# Fitting a minibinder to a Corynebacterium Fido domain-containing protein

This site on a Fido domain-containing protein from Corynebacterium posed a mixed chemical problem. Its helices exposed nonpolar side chains among lysines, arginines, a histidine and a few acids, so a binder had to cover greasy surface while leaving charged groups with water or a partner. All structures and changes in binding described here came from computation, not measurement.

Target sequence: MTDCRDQSAEEALAEKLVEVACALNKRCGMRASHSRNGLQEYSGFSVHLEGLRSAIYAPLQIFFGQAAYDSPFERAAALIVNIAQGHHFGDGNKRTALHLGLFYLSMLGIKIDRPSDEAAAAWMQELVTSRIPRETTIINAGRKLRQWSAPTATT

Starting minibinder, 65 residues: MRRRRSRIDERLWRRYRRLLRRQGPELSEDERILLDAFEELASSGSSSSEAAALFARYILRWFSA

Backbone model:
């Protein structure tokens, strides 16, 4: 048994998220100073890929039949925080994190009415410079994502 | 079975193609990154049409917001 519950759905979701994150991160990681390190491009991508996989799989884990996060908004928030704070290049990591988290909610059929570009950028900056404990940051981010959402039935 | 998704996907593909026609200096950095990521997903052997279609739906909402 590879999964406690709907293992095929969870694994398929995680695989889609990894593929999308790799596409986003590859593009973001090729900006400016980070793309200048040939060794990092060559072998660093496999090391960065493993860190990225861990950041994506951890919020989706099911432990003794219990999800790490019950709310999809908290799972998306954990994805965002894990990737944004992952100590990759700052601009690329924030953009990858935001889009992956919102994409995750979109895959679940949750409509997000995001704020203006300025508000989104300010929010991501706040997440990566936060002095609040990580779990509290995730809870607060999940609440904000819920505030941005609309029920799928209204559409 | 997935008829609603197929119809939605067709509408999203038309809007996505329209956005591609408008590409150029008017695209923001985020828009360029999203479009490039979509094309990588769509051309990848590992990407299913479902993953690419779902991602296209996401980026169309991003451009529309």
């Amino acid at each position: 048994m590879t999964d406690c519950r709907d293992q095929s759905a969870e694994e398929a979701l995680a695989e889609k998220l990894v593929e999308v994150a790799c596409a986003l991160n590859k593009r973001c990681g090729m900006r400016a100073s980070h793309s200048r390190n040939g060794l990092q491009e060559y072998s660093g991508f496999s090391v960065h890929l493993e860190g990225l996989r861990s950041a994506i799989y951890a919020p989706l884990q099911i432990f003794f039949g219990q999800a790490a996060y019950d709310s999809p908004f908290e799972r998306a928030a954990a994805l965002i925080v894990n990737i944004a704070q992952g100590h990759h290049f700052g601009d690329g990591n924030k953009r990858t994190a935001l889009h992956l988290g919102l994409f995750y909610l979109s895959m679940l059929g949750i409509k997000i009415d995001r704020p203006s570009d300025e508000a989104a950028a300010a929010w991501m900056q706040e997440l990566v410079t936060s002095r609040i404990p990580r779990e509290t940051t995730i809870i607060n981010a999940g609440r904000k994502l819920r505030q941005w959402s609309a029920p799928t039935a209204t559409t | 079975m997935r008829r609603r998704r197929s119809r939605i996907d067709e509408r999203l593909w038309r809007r996505y193609r329209r956005l591609l026609r408008r590409q150029g200096p008017e695209l923001s950095e985020d828009e360029r990154i999203l479009l490039d990521a979509f094309e990588e997903l769509a051309s990848s052997g590992s990407s299913s049409s479902e993953a690419a279609a779902l991602f296209a739906r996401y980026i169309l909402r991003w451009f529309s917001a």

The binder met the target with its second and third helices. Each step applied several edits to the template, meaning the best design up to that point.

## The nonpolar patch and the surroundings of target His99

In step 1, under Leu41→Asn and Trp62→Val, predicted affinity fell steeply. In the template, Leu41 of helix 2 rested against target Glu19, Val20 and Ala23. Trp62 of helix 3 lay against target His99 and Arg114, with a backbone hydrogen bond to the latter. The variant could not be placed reliably, so its contacts were unknown, but both edits removed nonpolar surface.

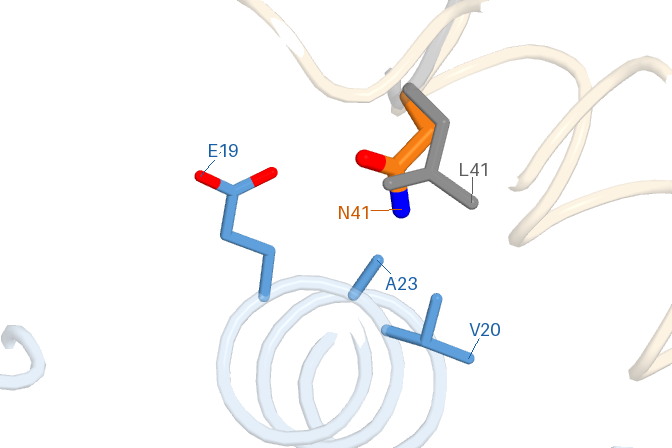
Binder Leu41→Asn beside target Glu19, Val20 and Ala23, with the old side chain gray, the new one orange and target residues blue. Here and below, any dashes link polar atoms that lie close in one sampled model; the description keeps to bonds found in a majority of the models.

In step 2, Leu34→Gly and Trp62→Phe left the binder's modelled hold far looser than the template's. Leu34 of helix 2 had shared target His99 with Trp62, and no dependable arrangement emerged without them. Glycine offers no side chain and tends to destabilize helices, which may have compounded the smaller ring at 62.

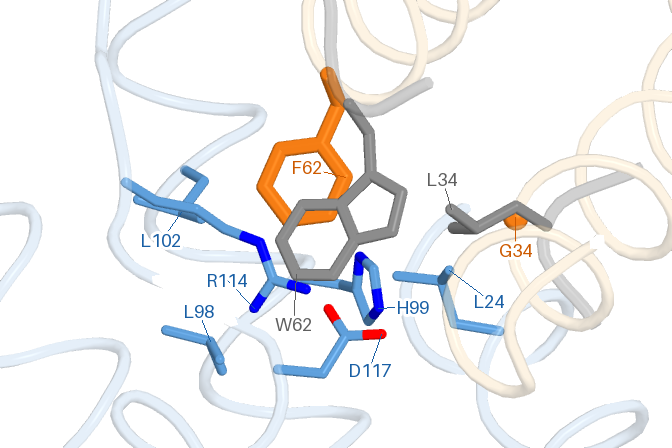
Binder Leu34→Gly and Trp62→Phe near target Leu24, His99, Leu102 and Arg114.

With Asp30→Asn and Ser47→His in step 3, computed affinity seemed about the same as the template's, and neither edit was kept. Asp30 of helix 2 had formed a salt bridge with target Arg95, whereas the neutral Asn30 hydrogen-bonded to target His99 and Asp117, plausibly an even trade. Loop residue 47 only grazed target Glu19 in either form.

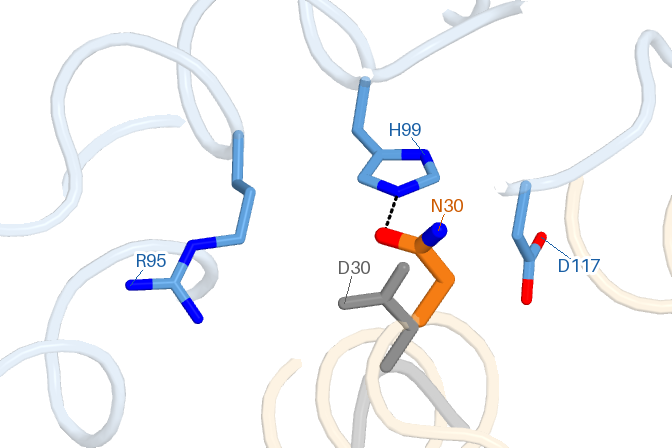
Binder Asp30→Asn among target Arg95, His99 and Asp117.

Step 4 combined Asp30→Lys, Leu41→Ser and Leu54→Glu, and was predicted to leave the binder much less able to bind. No trustworthy complex resulted. Judging from the template, Lys30 would have brought a positive charge toward target Arg95, and Ser41 would have covered less of target Val20 and Ala23. Glu54 put an acid where helix 3 had met target Phe103 and Met107.

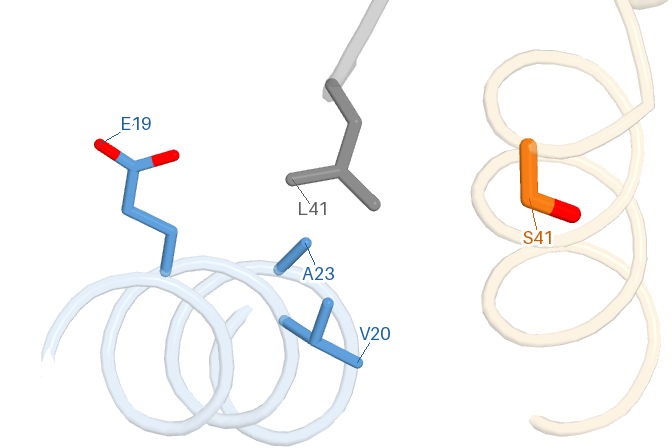
Binder Leu41→Ser, superimposed on the template's pose, with target Glu19, Val20 and Ala23.

Carrying Leu34→Val, Glu50→Arg, Phe55→Leu and Tyr58→His in step 5, the design was expected to be a far weaker binder than the template. Its position on the target was uncertain. In helix 3, Phe55 had covered target Val20, Leu24 and Phe103, while Tyr58 had hydrogen-bonded to target His99 and touched Leu102, Phe103 and Ser106. Smaller side chains there and at 34 perhaps left gaps, and Arg50 may have repelled target Lys16.

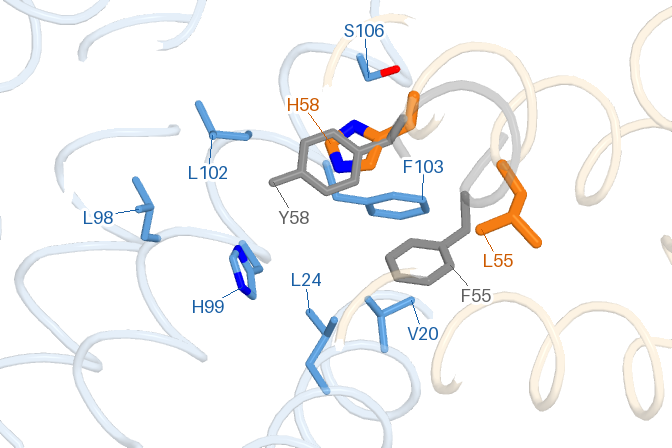
Binder Phe55→Leu and Tyr58→His facing target Val20, Leu24, His99 and Phe103.

Under Leu34→Phe and Trp62→Phe in step 6, predicted affinity went down. Both of these binder positions had touched target His99, and their new contacts could not be assigned. The loss was milder than in step 2, which differed only in having Gly34, suggesting that a bulky side chain was tolerated better there than none.

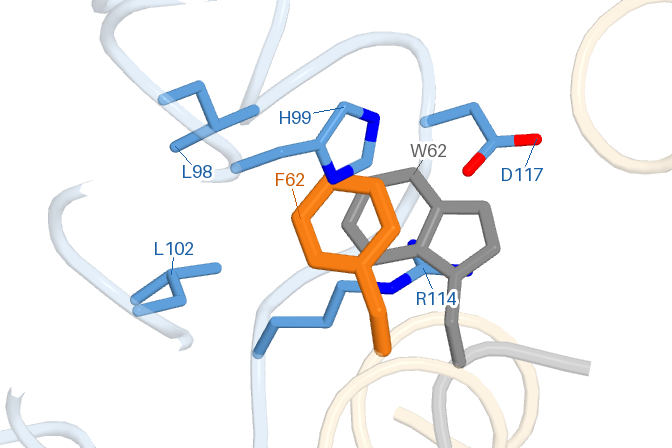
Binder Trp62→Phe, overlaid on the template's pose, near target His99, Arg114 and Asp117.

In step 7, Glu29→Leu, Ala37→Lys and Leu54→Met greatly loosened the computed hold. In helix 2, Glu29 had paired with target Arg31, and Ala37 had sat against target Ala23 and Leu24. A long, charged lysine in that nonpolar spot was a plausible cause. Without a credible structure, however, it could not be separated from the lost acid or the methionine near target Phe103.

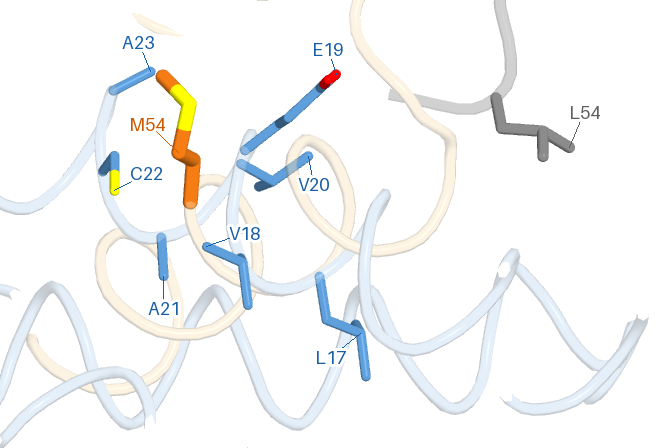
Binder Leu54→Met, laid onto the template's pose, with target residues Leu17 through Ala23.

For Leu41→Phe and Trp62→Tyr in step 8, modelled affinity appeared lower than the template's. The variant found no clear placement. A rigid ring at 41 might have crowded target Val20 and Ala23, or tyrosine might have covered target His99 and Arg114 less well than tryptophan, and this step alone could not decide.

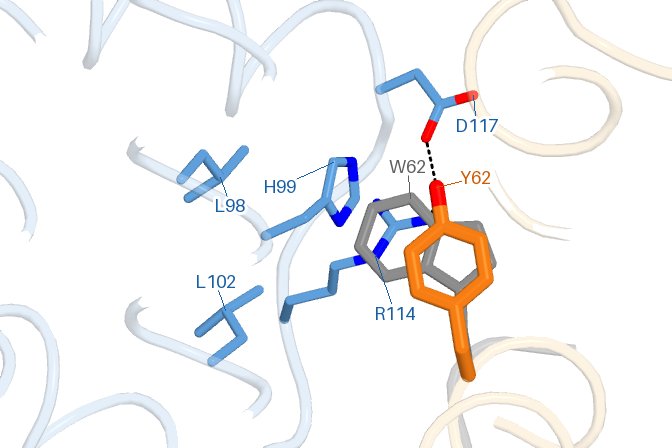
Binder Trp62→Tyr beside target His99, Leu102, Arg114 and Asp117.

## The charged rim and the face of helix 2

Step 9, Asp30→Gln with Glu50→Asp, was predicted to leave the binder about as able to bind as before, so the template stayed. Like asparagine earlier, Gln30 exchanged the salt bridge to target Arg95 for hydrogen bonds to target His99 and Asp117. The shorter Asp50 scarcely reached target Lys16, against which Glu50 had rested.

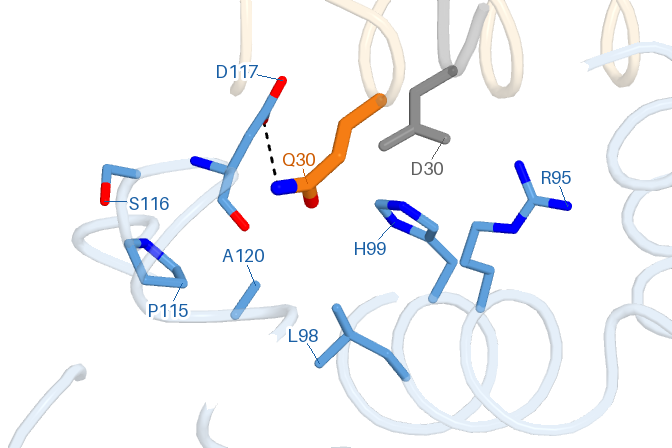
Binder Asp30→Gln with target Arg95, His99 and Asp117.

Carrying Leu34→Arg, Asp36→Thr and Leu41→Gln in step 10, the design was computed to be a much weaker binder. Two interface leucines of helix 2 became charged or polar, and the acid that had paired with target Arg27 disappeared. No reliable complex was obtained, but the helix probably matched both the nonpolar surface and its basic rim less well.

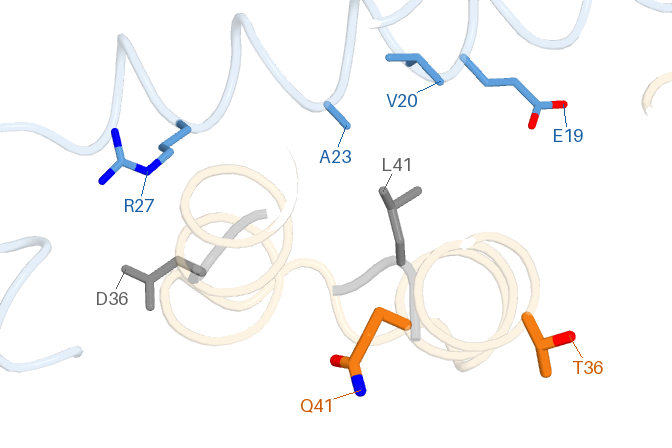
Binder Asp36→Thr and Leu41→Gln opposite target Glu19, Val20, Ala23 and Arg27.

Under Leu34→Val, Asp36→Ala, Glu40→Ala and Ser46→Ala in step 11, expected affinity dropped. Asp36 and Glu40 had formed salt bridges with target Arg27 and Lys26 respectively, while loop residue Ser46 had no lasting contact. The new geometry was unresolved. Losing the acids, or shortening the side chain beside target His99, could each have contributed.

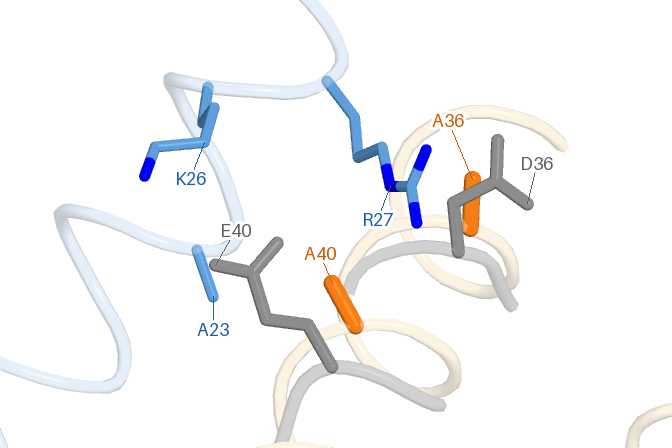
Binder Asp36→Ala and Glu40→Ala near target Ala23, Lys26 and Arg27.

## Helix 3 and the binder's C-terminus

In step 12, Trp62→Tyr and Ala65→Gln left the predicted hold tighter, and the variant replaced the starting design as the template. Tyr62 still lay against target His99 and Arg114, and it hydrogen-bonded to target Arg114 and Asp117. The terminal Ala65 had leaned on target Arg114, whereas Gln65 hydrogen-bonded to the backbone of target Ile112. Binder Glu40 also settled against target Lys26.

A hydroxyl and an amide seemed to suit this polar edge of the target. The result also cast suspicion on Phe41 in step 8, although Gln65 could have been offsetting a cost of tyrosine here.

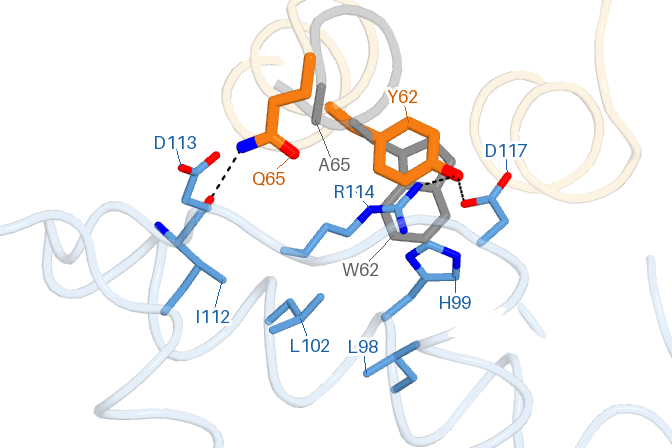
Binder Trp62→Tyr and Ala65→Gln with target His99, Ile112, Arg114 and Asp117.

With Arg15→Ala and Ala51→Leu in step 13, computed affinity seemed higher than the template's, and both edits were kept. Ala51 of helix 3 had touched only target Lys16, but leucine also reached target Glu19, Val20 and Phe103. Position 15 in helix 1 made no stable contact either way. Elsewhere, binder Asp30 gained a hydrogen bond to target His99 and binder Ile33 met target Leu24 and Arg95, while binder Glu40 and Glu50 lost salt bridges to target Arg27 and Lys16. Fuller coverage of the nonpolar patch was the likeliest explanation, though Leu51 was never tested alone.

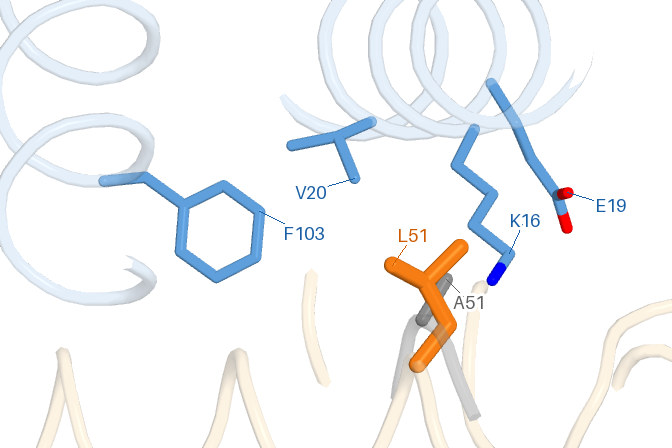
Binder Ala51→Leu among target Lys16, Glu19, Val20 and Phe103.

Step 14, Leu54→Ala with Ile59→Val, was predicted to leave the binder better able to bind, and became the template. Residue 54 touched target Phe103 before and after, and residue 59, also in helix 3, had no persistent contact in either form. The contacts did not explain the gain.

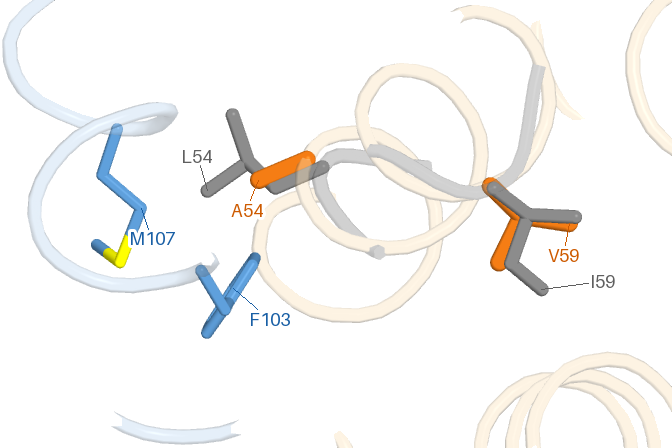
Binder Leu54→Ala and Ile59→Val with target Phe103 and Met107.

## Helix 2 along target Arg27

Carrying Leu27→Ala, Ala37→Val and Ser47→Val in step 15, the design was expected to be a stronger binder, and all three edits went forward. Val37 kept alanine's contacts with target Ala23 and Leu24 and added target Arg27. Val47 rested against target Glu19, to which serine had hydrogen-bonded in the template, and the binder's loop residue 27 had no regular partner. Binder Glu40 regained its salt bridge with target Arg27, while binder Ile33 withdrew from target Leu24 and Arg95. A modest nonpolar enlargement at 37 may have fitted where the lysine of step 7 did not.

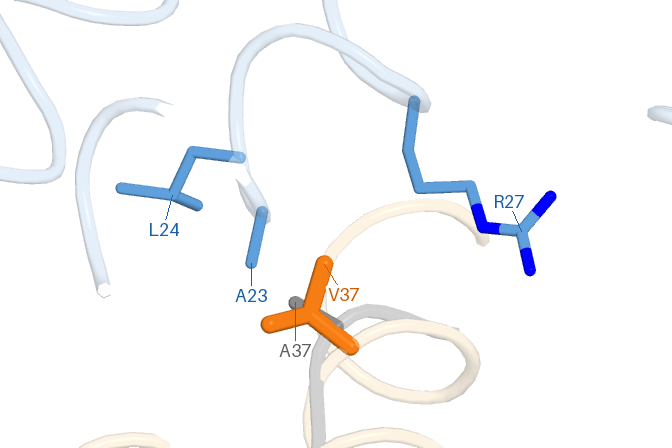
Binder Ala37→Val beside target Ala23, Leu24 and Arg27.

Under Ser6→Val, Glu31→Gly, Glu40→Asp and Ala53→Asn in step 16, predicted affinity went up, and the variant became the template. Of these positions, only 40 consistently touched the target. Glu40 had paired with target Lys26 and Arg27, and the shorter Asp40 kept only Arg27. Binder Leu41 regained contact with target Ala23 and binder Glu50 its salt bridge with target Lys16, while binder Tyr62 came away from target His99. The helices may have shifted slightly, but no single edit could be credited.

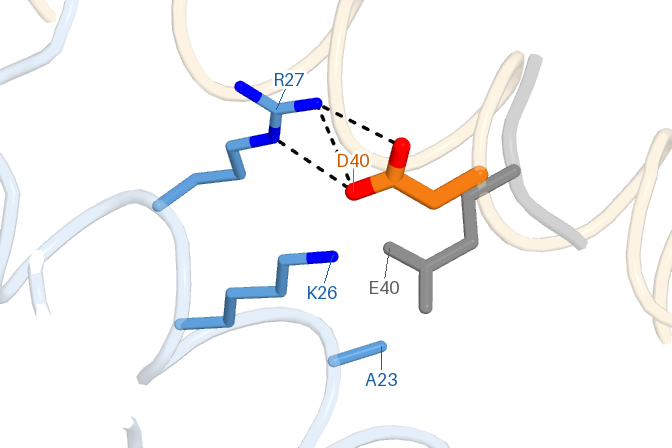
Binder Glu40→Asp near target Ala23, Lys26 and Arg27.

## The edges and centre of the interface

In step 17, Glu29→Phe and Arg61→His left the modelled hold much as it was, and neither was retained. Glu29 had by then been paired with target Arg95, whereas Phe29 lay against target Arg31 and Arg95. His61 in helix 3 preserved arginine's contact with target Lys111 and its hydrogen bond to the Ile112 backbone, but lost the salt bridge to target Asp113. Aromatic rings can sit favorably against arginine, which may have offset the lost charge pairs.

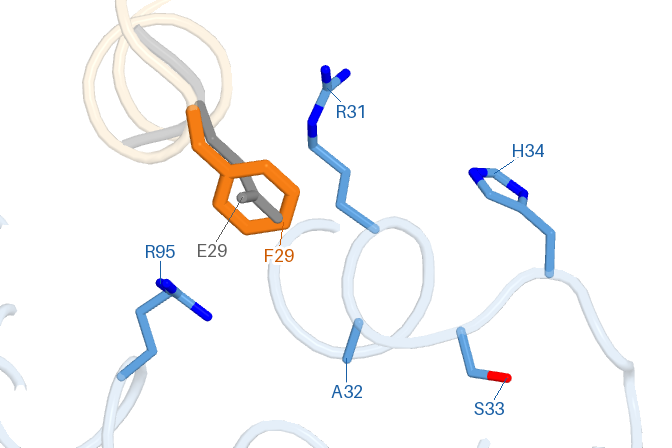
Binder Glu29→Phe with target Arg31, His34 and Arg95.

For Leu34→Glu and Phe55→Ile in step 18, computed affinity appeared far lower than the template's, and the edits were dropped. The variant could not be positioned with confidence. Glu34 put a charge where leucine had met target His99, and isoleucine presumably could not span target Val20, Leu24 and Phe103 as the aromatic ring had.

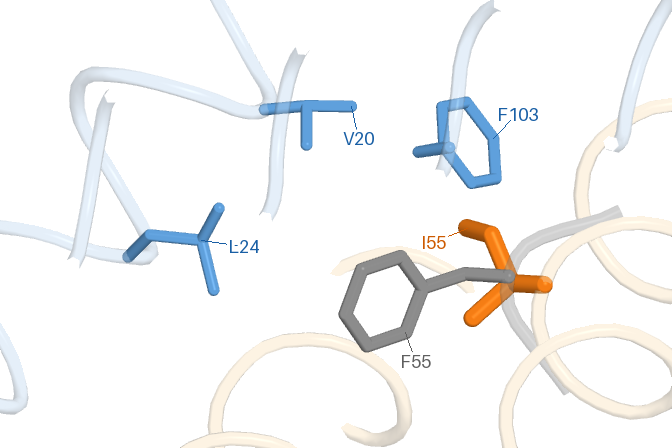
Binder Phe55→Ile facing target Val20, Leu24 and Phe103.

## The whole interface

The best design was the template from step 16, which had a confidently modelled interface and was predicted to bind far better than the start. It carried every edit from steps 12 through 16.

Final sequence: MRRRRVRIDERLWRAYRRLLRRQGPEASEDGRILLDVFEDLASSGSVSSELANAFARYVLRYFSQ

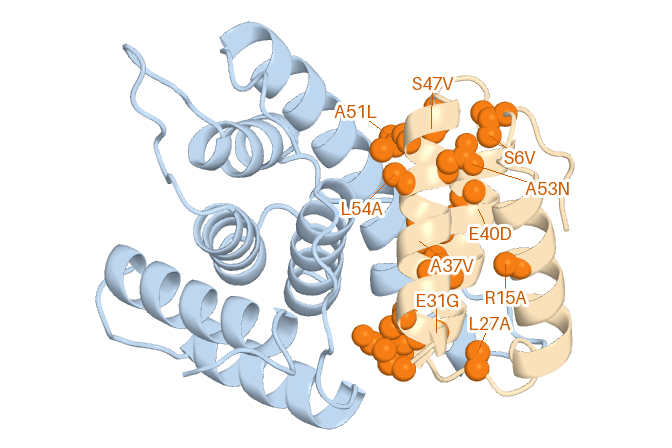
The final complex, with the target pale blue, the binder pale orange and side chains that differ from the start as orange spheres.

The predictions favored a nonpolar centre over target Val20, Ala23, Leu24 and Phe103, built from a compact Val37, leucines at 41 and 51, a small Ala54 and an aromatic Phe55. Binder Leu34 and the hydrogen-bonding ring of Tyr58 met target His99. Every variant that altered binder position 34, 41, 55 or 58 lost predicted affinity, although always alongside other edits.

Around that centre, the favored design set acids at binder positions 29, 30, 40 and 50 against target Arg95, Arg27 and Lys16, and used Tyr62 and Gln65 to hydrogen-bond to target Asp117 and the Ile112 backbone. This rim seemed more forgiving, since variants with an amide at 30, or with Phe29 and His61, held level. The predictions argued against charged or polar side chains at binder positions 34, 37, 41 and 54, against glycine at 34, and against shrinking the aromatic residues at 55 and 58.